# Mutating a minibinder against an unannotated freshwater protein

The target is an unannotated protein from a freshwater metagenome, possibly a single domain of it.

Target sequence: MPLDDPSSDRDLVGRAPHDPEAFAVLYRRYVHRVRAFAVRRCGNTTVADDITAIVFERAWRNLPGLEVPDQGVGPWLFRIASNELASHFRKTARGRRARERIESTPPPRVPDPADITVERADRAAVHKALNRLNPRHQEVISLRYLAGLSPQETAEIMGITPSVVAAVLHRALNALQQVINRQRVDGHNGPQYE

Starting binder sequence: MKKEEKLRKLARLFFKALLKVDVFPPPGDDEPLDAAAKVGEKFFKAMQKLQKIDEDDDEDAIKAIVEDILKVLEKMEKIAEKIKEKKEEEE

Predicted complex (target, then binder):
């Protein structure tokens, strides 16, 4: 079992421009989380691997002068991943319809993030529905649930306040549920889900 | 091609090859994984060398470093092939 350096992200970032092993530690610390995030977000391992490679290329190039917050570089890496996924979807046919918006303001009811097993949905259905949401809704769901970032971390990445994160997340989850529901209704001739 | 574009391309190829090796999750008794870790260290050192060269630097020096990096990438791909073949034989 390999032993790895327990140093803080801040210490590793400070050393990485002069010490290739410090960057390797950061890579090992985050690569599986970043890849899992990309796979869950897009449902395509080839695309996810491309995105992961871009994330670490950009991380490696932009480390000099990076100010590392106490929670480490994780949120920054997930910001890069989220931006690259958004760019990927904009370029592909699957991403072009994500701008169609469902803007309604029902009373708030936020599912517990631990209830990721939506009753009968599988991961592929969630990923397809996520890609149909507008970019802001995709981003907030991806950061909060797929990356597991706090409301404060999510707010920092998105350039908004934590209270706005909560409001956007509520709308994003409602929009996601509506897309999933439409897929099941419109799929009356398709999958045998009730 | 500008130096920055070469850096981006080489880094993306390396990190993509590194994902094929899956070098970090398996237990540490697999010799191809140990070799991959050493190759990765050489890659980062060579990339740092390339990054430090000024943008109007000697084209021959840049070419030599890029050739070293391509050899490192070739080694990583061969390690990934060995790992893939071993998995297929076990199935």
């Amino acid at each position: 079992m390999p032993l790895d350096d327990p140093s803080s992200d801040r210490d590793l970032v400070g050393r990485a421009p002069h010490d290739p092993e410090a960057f390797a530690v950061l890579y090992r610390r985050y690569v599986h989380r970043v890849r899992a995030f990309a796979v869950r977000r897009c449902g395509n391992t080839t695309v996810a691997d491309d995105i992961t490679a871009i994330v670490f290329e950009r991380a490696w190039r932009n480390l000099p002068g990076l100010e590392v917050p106490d929670q480490g570089v994780g949120p920054w890496l997930f910001r890069i991943a989220s931006n690259e996924l958004a760019s990927h979807f904009r370029k592909t046919a699957r991403g072009r319809r994500a701008r169609e918006r469902i803007e309604s303001t029902p009373p708030p009811r936020v599912p517990d993030p631990a209830d990721i097993t939506v009753e009968r949905a599988d991961r592929a259905a969630v990923h397809k529905a996520l890609n149909r949401l507008n970019p802001r809704h995709q981003e907030v769901i991806s950061l909060r649930y797929l990356a597991g970032l706090s409301p404060q971390e999510t707010a920092e990445i998105m350039g908004i306040t934590p209270s706005v994160v909560a409001a956007v997340l509520h709308r994003a989850l409602n929009a996601l549920q509506q897309v999933i529901n439409r897929q099941r209704v419109d799929g009356h001739n398709g999958p045998q889900y009730e | 091609m500008k130096k920055e574009e070469k850096l981006r391309k080489l880094a993306r190829l390396f990190f993509k090859a590194l994902l094929k090796v899956d070098v970090f999750p398996p237990p540490g008794d697999d010799e191809p994984l140990d070799a991959a870790a050493k190759v990765g260290e050489k890659f980062f050192k060579a990339m740092q060398k390339l990054q430090k060269i000024d943008e109007d630097d000697d084209e021959d020096a840049i070419k030599a470093i890029v050739e070293d990096i391509l050899k490192v990438l070739e080694k990583m791909e061969k390690i990934a092939e060995k790992i893939k073949e071993k998995k297929e034989e076990e199935e």

All structures and binding effects here are computed, not measured.

## Round 1: K2S + F44Y + Q48R

Is K2S + F44Y + Q48R bad news for predicted binding?

Result: No, it is good news, and this variant becomes the baseline. On binder helix 2, Tyr44 keeps phenylalanine's packing against target Pro20 and Phe23, reaches Trp60, and hydrogen-bonds to the Ala16 backbone. Binder Arg48 retains glutamine's hydrogen bond to the target's Pro17 backbone and also lies against Trp60. Binder position 2 makes no lasting contact either way. The helix 2 contacts plausibly explain the gain, though no mutation is isolated here.

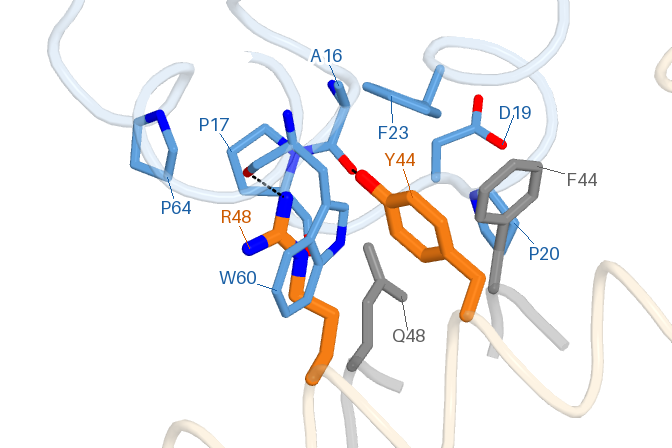
F44Y and Q48R near target Ala16, Pro17, Pro20, Phe23 and Trp60, with old side chains gray, new ones orange and target residues blue. In every panel, a dashed line is a polar contact in that particular model; a bond that most other predictions lack is treated as absent in the text.

## Round 2: F15Y + L19I

Could F15Y + L19I cost the binder some of its predicted grip?

Result: Yes, the grip loosens sharply, and the baseline stays. On binder helix 1, Phe15 nestles among target Phe23, Tyr27, Ala53, Phe56, Glu57 and Trp60, while Leu19 rests on Asp49 and Thr52. The variant has no reliable docked structure. Burying a hydroxyl may be costly, or isoleucine's branching may fit poorly.

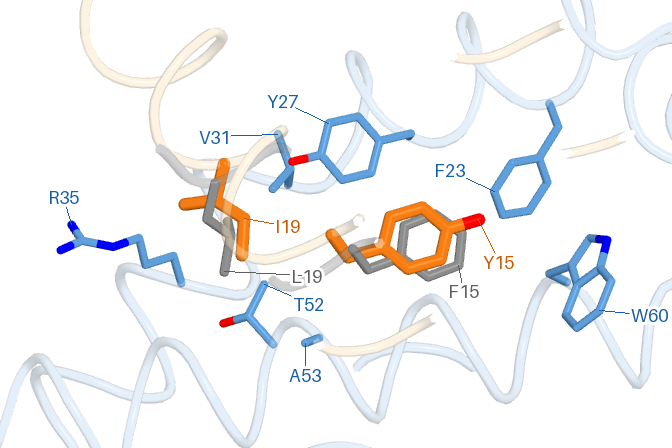
F15Y and L19I with target Phe23, Tyr27, Thr52, Ala53 and Trp60.

## Round 3: L19K

Is predicted binding enhanced by L19K?

Result: No, it is greatly diminished, and the mutation is dropped. Lysine might seem a partner for target Asp49, yet no dependable binding arrangement emerges. Binder Leu19's nonpolar packing against target Asp49 and Thr52 probably matters more than a possible charge pair.

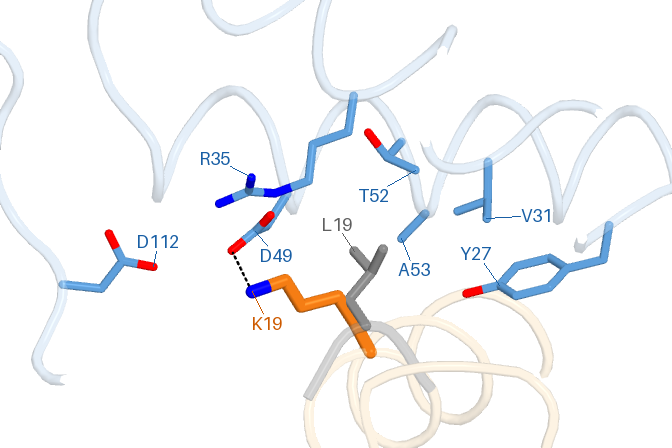
L19K with target Tyr27, Val31, Arg35, Asp49 and Thr52.

## Round 4: Y44F

How would you characterise the computed effect of Y44F?

Result: Binding is impaired, so the binder keeps Tyr44. Phenylalanine still packs against target Pro20, Phe23 and Trp60, but cannot hydrogen-bond to the Ala16 backbone, and the binder shifts position. Since only the hydroxyl is removed, that bond likely helps anchor helix 2.

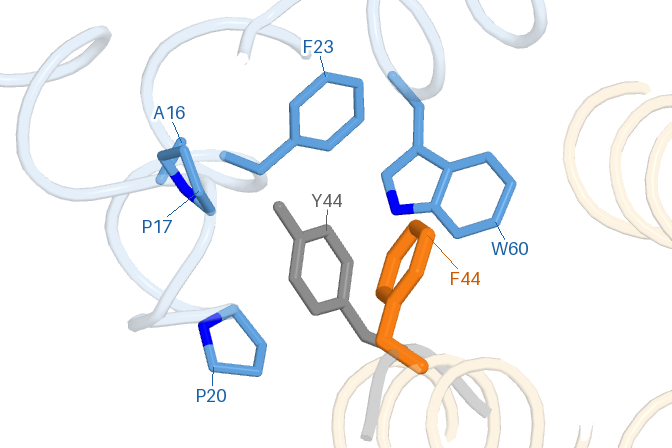
Y44F with target Ala16, Pro20, Phe23 and Trp60.

## Round 5: R12I + K16A

Would R12I + K16A hurt the binder's modelled grip?

Result: Yes, it would weaken it severely, and the baseline stands. On binder helix 1, Arg12 forms a salt bridge with target Glu57 and packs on Ile54, while Lys16 pairs with Asp50. Isoleucine only rests against Glu57, and alanine merely grazes Ala53. Losing the charge pairs is the likely cause, though their separate contributions are unknown.

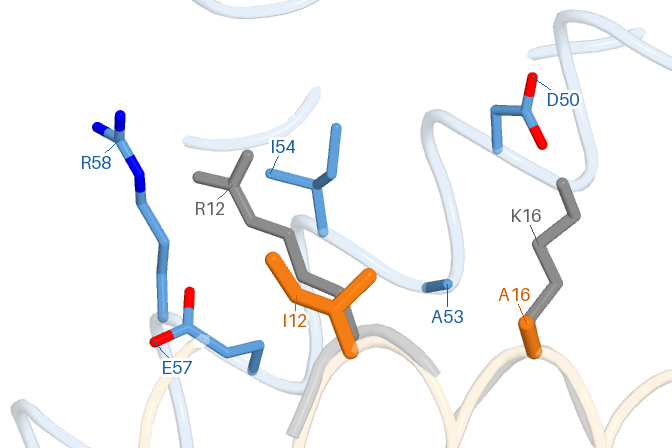
R12I and K16A with target Asp50, Ala53, Ile54 and Glu57.

## Round 6: R8E

Does R8E cost anything in predicted binding?

Result: No, binding holds about level, and the baseline keeps Arg8. This binder helix 1 residue packs against target Glu57 but sits near the like-charged Arg61. Glutamate keeps the packing and forms a salt bridge with Arg61, but now shares the charge of Glu57. Attraction and repulsion appear to trade places.

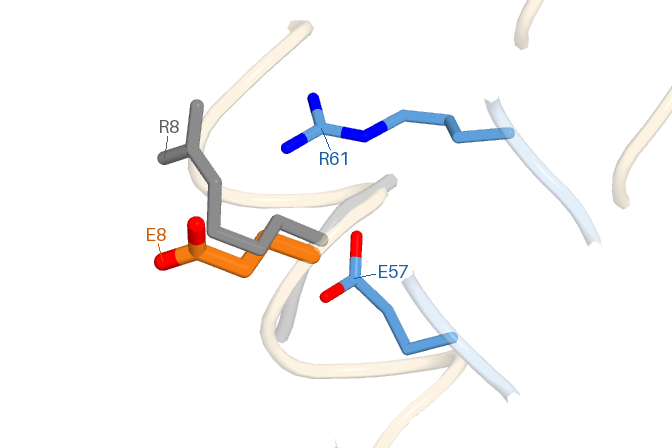
R8E with target Glu57 and Arg61.

## Round 7: A11L

Does A11L spell bad news for computed binding?

Result: No, it is good news, and A11L joins the baseline. On binder helix 1, Ala11 touches only target Glu57, whereas leucine also reaches Trp60 and Arg61. Binder Gln51 comes to rest on target Trp60 too. Leucine probably fills spare room between the indole ring and the nonpolar stems of the charged side chains.

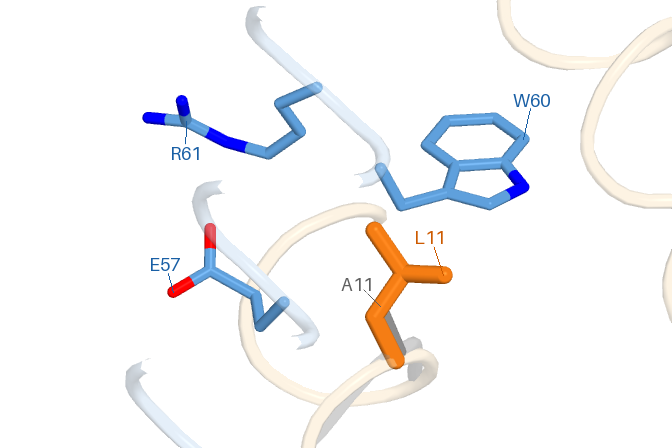
A11L with target Glu57, Trp60 and Arg61.

## Round 8: D22T + V23L

Could D22T + V23L loosen the predicted hold on the target?

Result: No, the hold tightens, and both mutations enter the baseline. At the end of binder helix 1, Asp22's backbone hydrogen bond to target His32 gives way to a bond from Thr22 to Tyr27. Binder Val23 only brushes target Tyr27 and His32, while the longer Leu23 packs against Arg35. The new contacts seem to outweigh what is lost, including binder Phe24's contacts with target Ala24, Tyr27 and Arg28. Neither mutation can claim the credit alone.

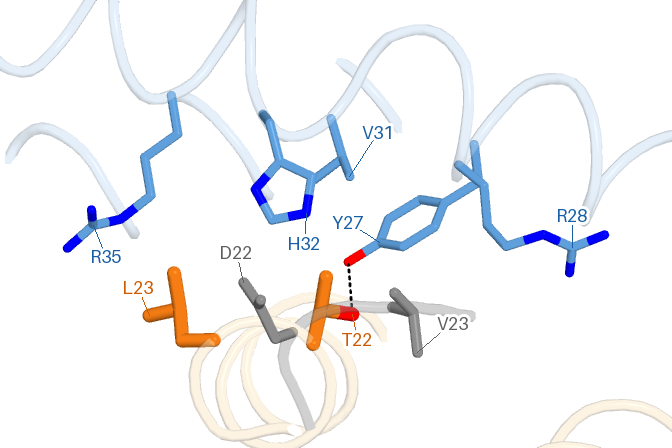
D22T and V23L with target Tyr27, Arg28, His32 and Arg35.

## Round 9: R12V + F15L + Y44V

Is modelled binding enhanced by R12V + F15L + Y44V?

Result: No, it is drastically diminished, and the variant is discarded. No trustworthy complex emerges. The smaller aliphatic residues remove binder Arg12's charge, which pairs with target Glu57, the Phe15 ring beside target Phe23 and Phe56, and the Tyr44 hydroxyl that bonds to target Ala16. Any of these losses could contribute.

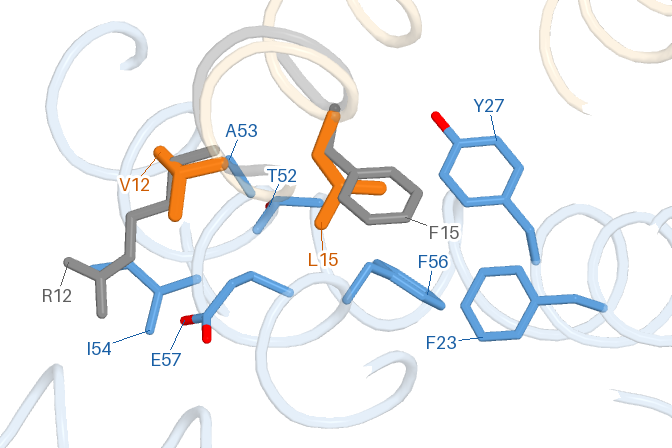
F15L and R12V, laid onto the earlier design's pose, with target Phe23, Tyr27, Ile54, Phe56 and Glu57.

## Round 10: E67K

What is the predicted binding outcome of E67K?

Result: Binding is essentially unchanged, as is the baseline. Position 67 lies on binder helix 3, and neither side chain steadily touches the target, which presumably explains why reversing the charge matters so little.

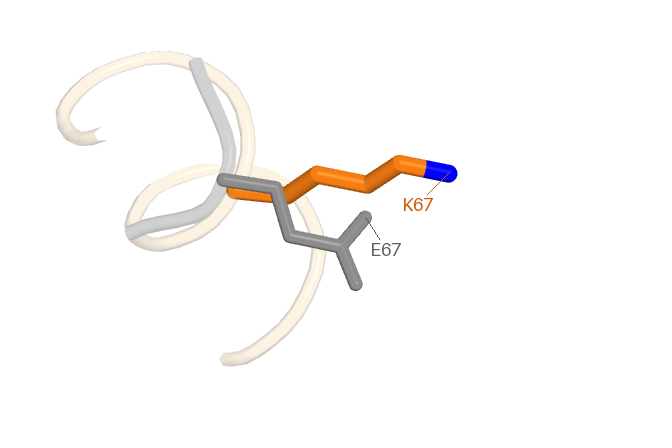
E67K, with no target residue close enough to draw.

## Round 11: R8K + D68E

Would R8K + D68E weaken the computed grip?

Result: No, binding should hold steady, and the pair is not adopted. Binder Lys8 keeps arginine's packing on target Glu57 and adds packing on Arg61, but the like charges remain close. Position 68, on binder helix 3, stays off the interface. Binder Phe15 loses touch with target Trp60, at no evident net cost.

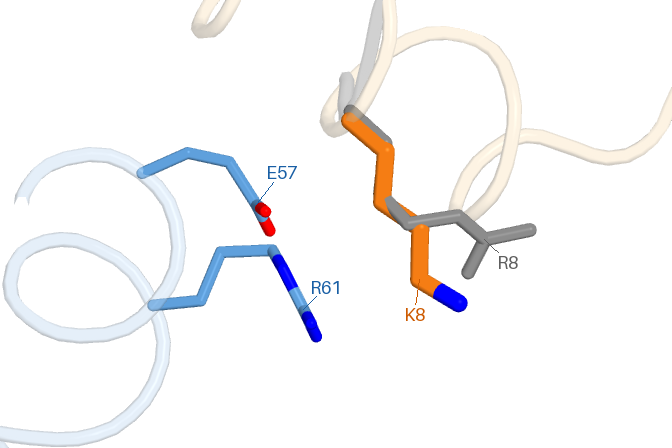
R8K with target Glu57 and Arg61.

## Round 12: R8K

Does R8K alone cost any predicted binding?

Result: No, binding holds, and Arg8 remains in the baseline. Binder Lys8 again lies against target Glu57 and Arg61. Arginine, lysine and glutamate all fare similarly here, perhaps because each meets both an opposite and a like charge.

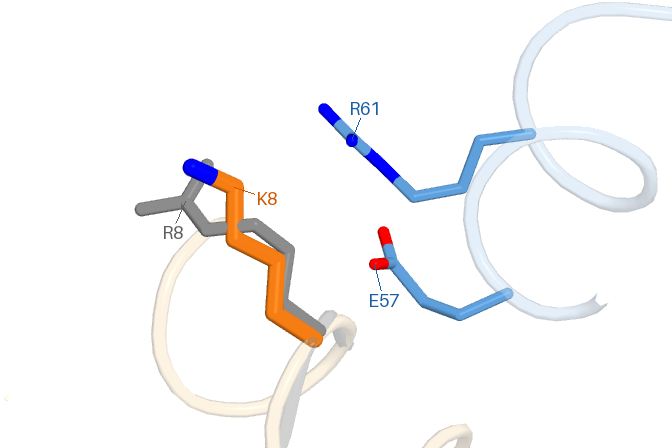
R8K on its own with target Glu57 and Arg61.

## Round 13: L11F + Y44M + R48V

Is L11F + Y44M + R48V bad news for modelled binding?

Result: Yes, very bad news, and the baseline is retained. Binder Phe11 keeps leucine's contacts with target Glu57 and Trp60 but loses Arg61. Binder Met44 still touches target Pro20 and Phe23, but gives up Trp60 and the Ala16 hydrogen bond. Binder Val48 no longer reaches target Trp60. The missing hydroxyl echoes round 4, and thinner packing around Trp60 may deepen the loss.

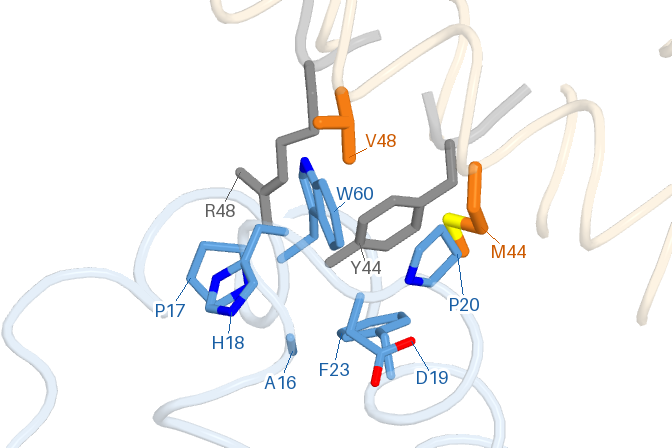
Y44M and R48V with target Ala16, Pro20, Phe23 and Trp60.

## Round 14: K9I + E74K

Could K9I + E74K cost the binder some of its computed grip?

Result: No, the grip stays much as before, and neither mutation is kept. Binder positions 9 (helix 1) and 74 (helix 3) have no lasting target contact before or after, so their chemistry probably matters little to the interface.

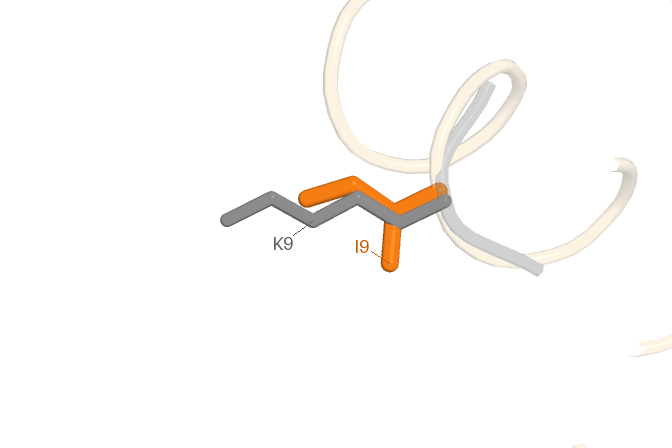
K9I, with no target residue near enough to show.

## Round 15: F15W + R48F

Is predicted binding enhanced by F15W + R48F?

Result: No, it falls steeply, leaving the baseline in place. The variant finds no convincing position on the target. Tryptophan may be too bulky for binder Phe15's site among target Phe23, Tyr27 and Phe56. Alternatively, a rigid ring may not reproduce binder Arg48's packing on target Trp60.

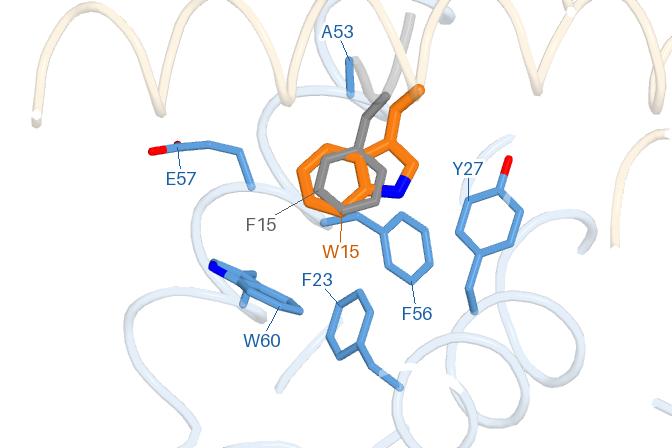
F15W with target Phe23, Tyr27, Ala53, Phe56 and Trp60.

## Round 16: Y44R + M47A

How would you describe the modelled effect of Y44R + M47A?

Result: Binding is impaired, and the variant is set aside. Binder Arg44 packs against target Pro20 and Trp60 and hydrogen-bonds to the Pro20 backbone, but loses tyrosine's Phe23 contact and Ala16 bond. Binder Ala47, also on helix 2, still touches target Trp60, with less surface than methionine offers. Either change could explain the decline.

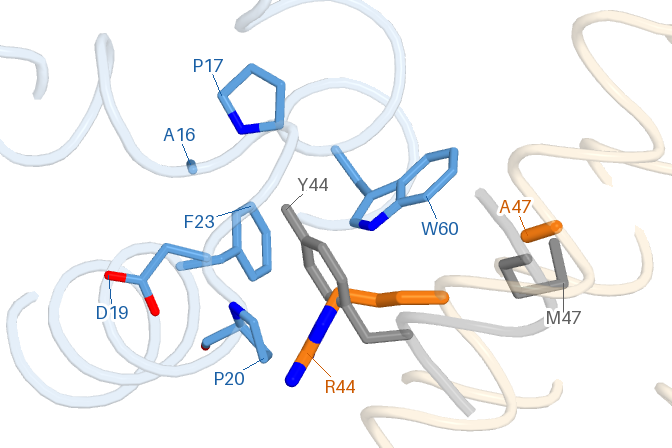
Y44R and M47A with target Ala16, Pro20, Phe23 and Trp60.

## The final design

The best design is the round 8 baseline, carrying K2S + A11L + D22T + V23L + F44Y + Q48R. It is predicted to bind far better than the starting design, with a confidently modelled interface.

Final binder sequence: MSKEEKLRKLLRLFFKALLKVTLFPPPGDDEPLDAAAKVGEKFYKAMRKLQKIDEDDDEDAIKAIVEDILKVLEKMEKIAEKIKEKKEEEE

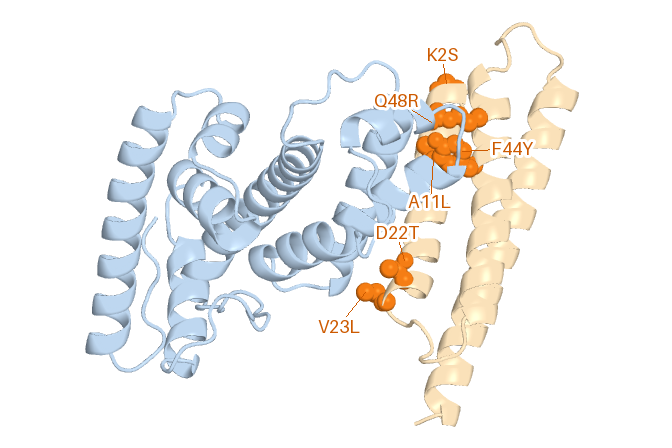
The final complex, with the target pale blue, the binder pale orange and side chains that differ from the start as orange spheres.

## What this target wants from a binder

On binder helix 1, the predictions favor Phe15 in the target's aromatic patch, flanked by Leu11 against target Trp60 and Leu19 against Asp49 and Thr52. They favor positive charges at binder positions 12 and 16, facing target Glu57 and Asp50, and the pairing of Thr22 and Leu23 toward target Tyr27 and Arg35.

On binder helix 2, they favor Tyr44, whose ring packs on target Pro20, Phe23 and Trp60 while its hydroxyl bonds to the Ala16 backbone. Long side chains such as binder Met47 and Arg48 also appear useful against target Trp60.

The predictions argue against lysine at binder position 19, losing the Tyr44 hydroxyl, or removing the charges at 12 and 16 together. Every variant replacing Phe15 fares far worse, although each carries other mutations. The changes tried at binder positions 8, 9, 67, 68 and 74 make little predicted difference.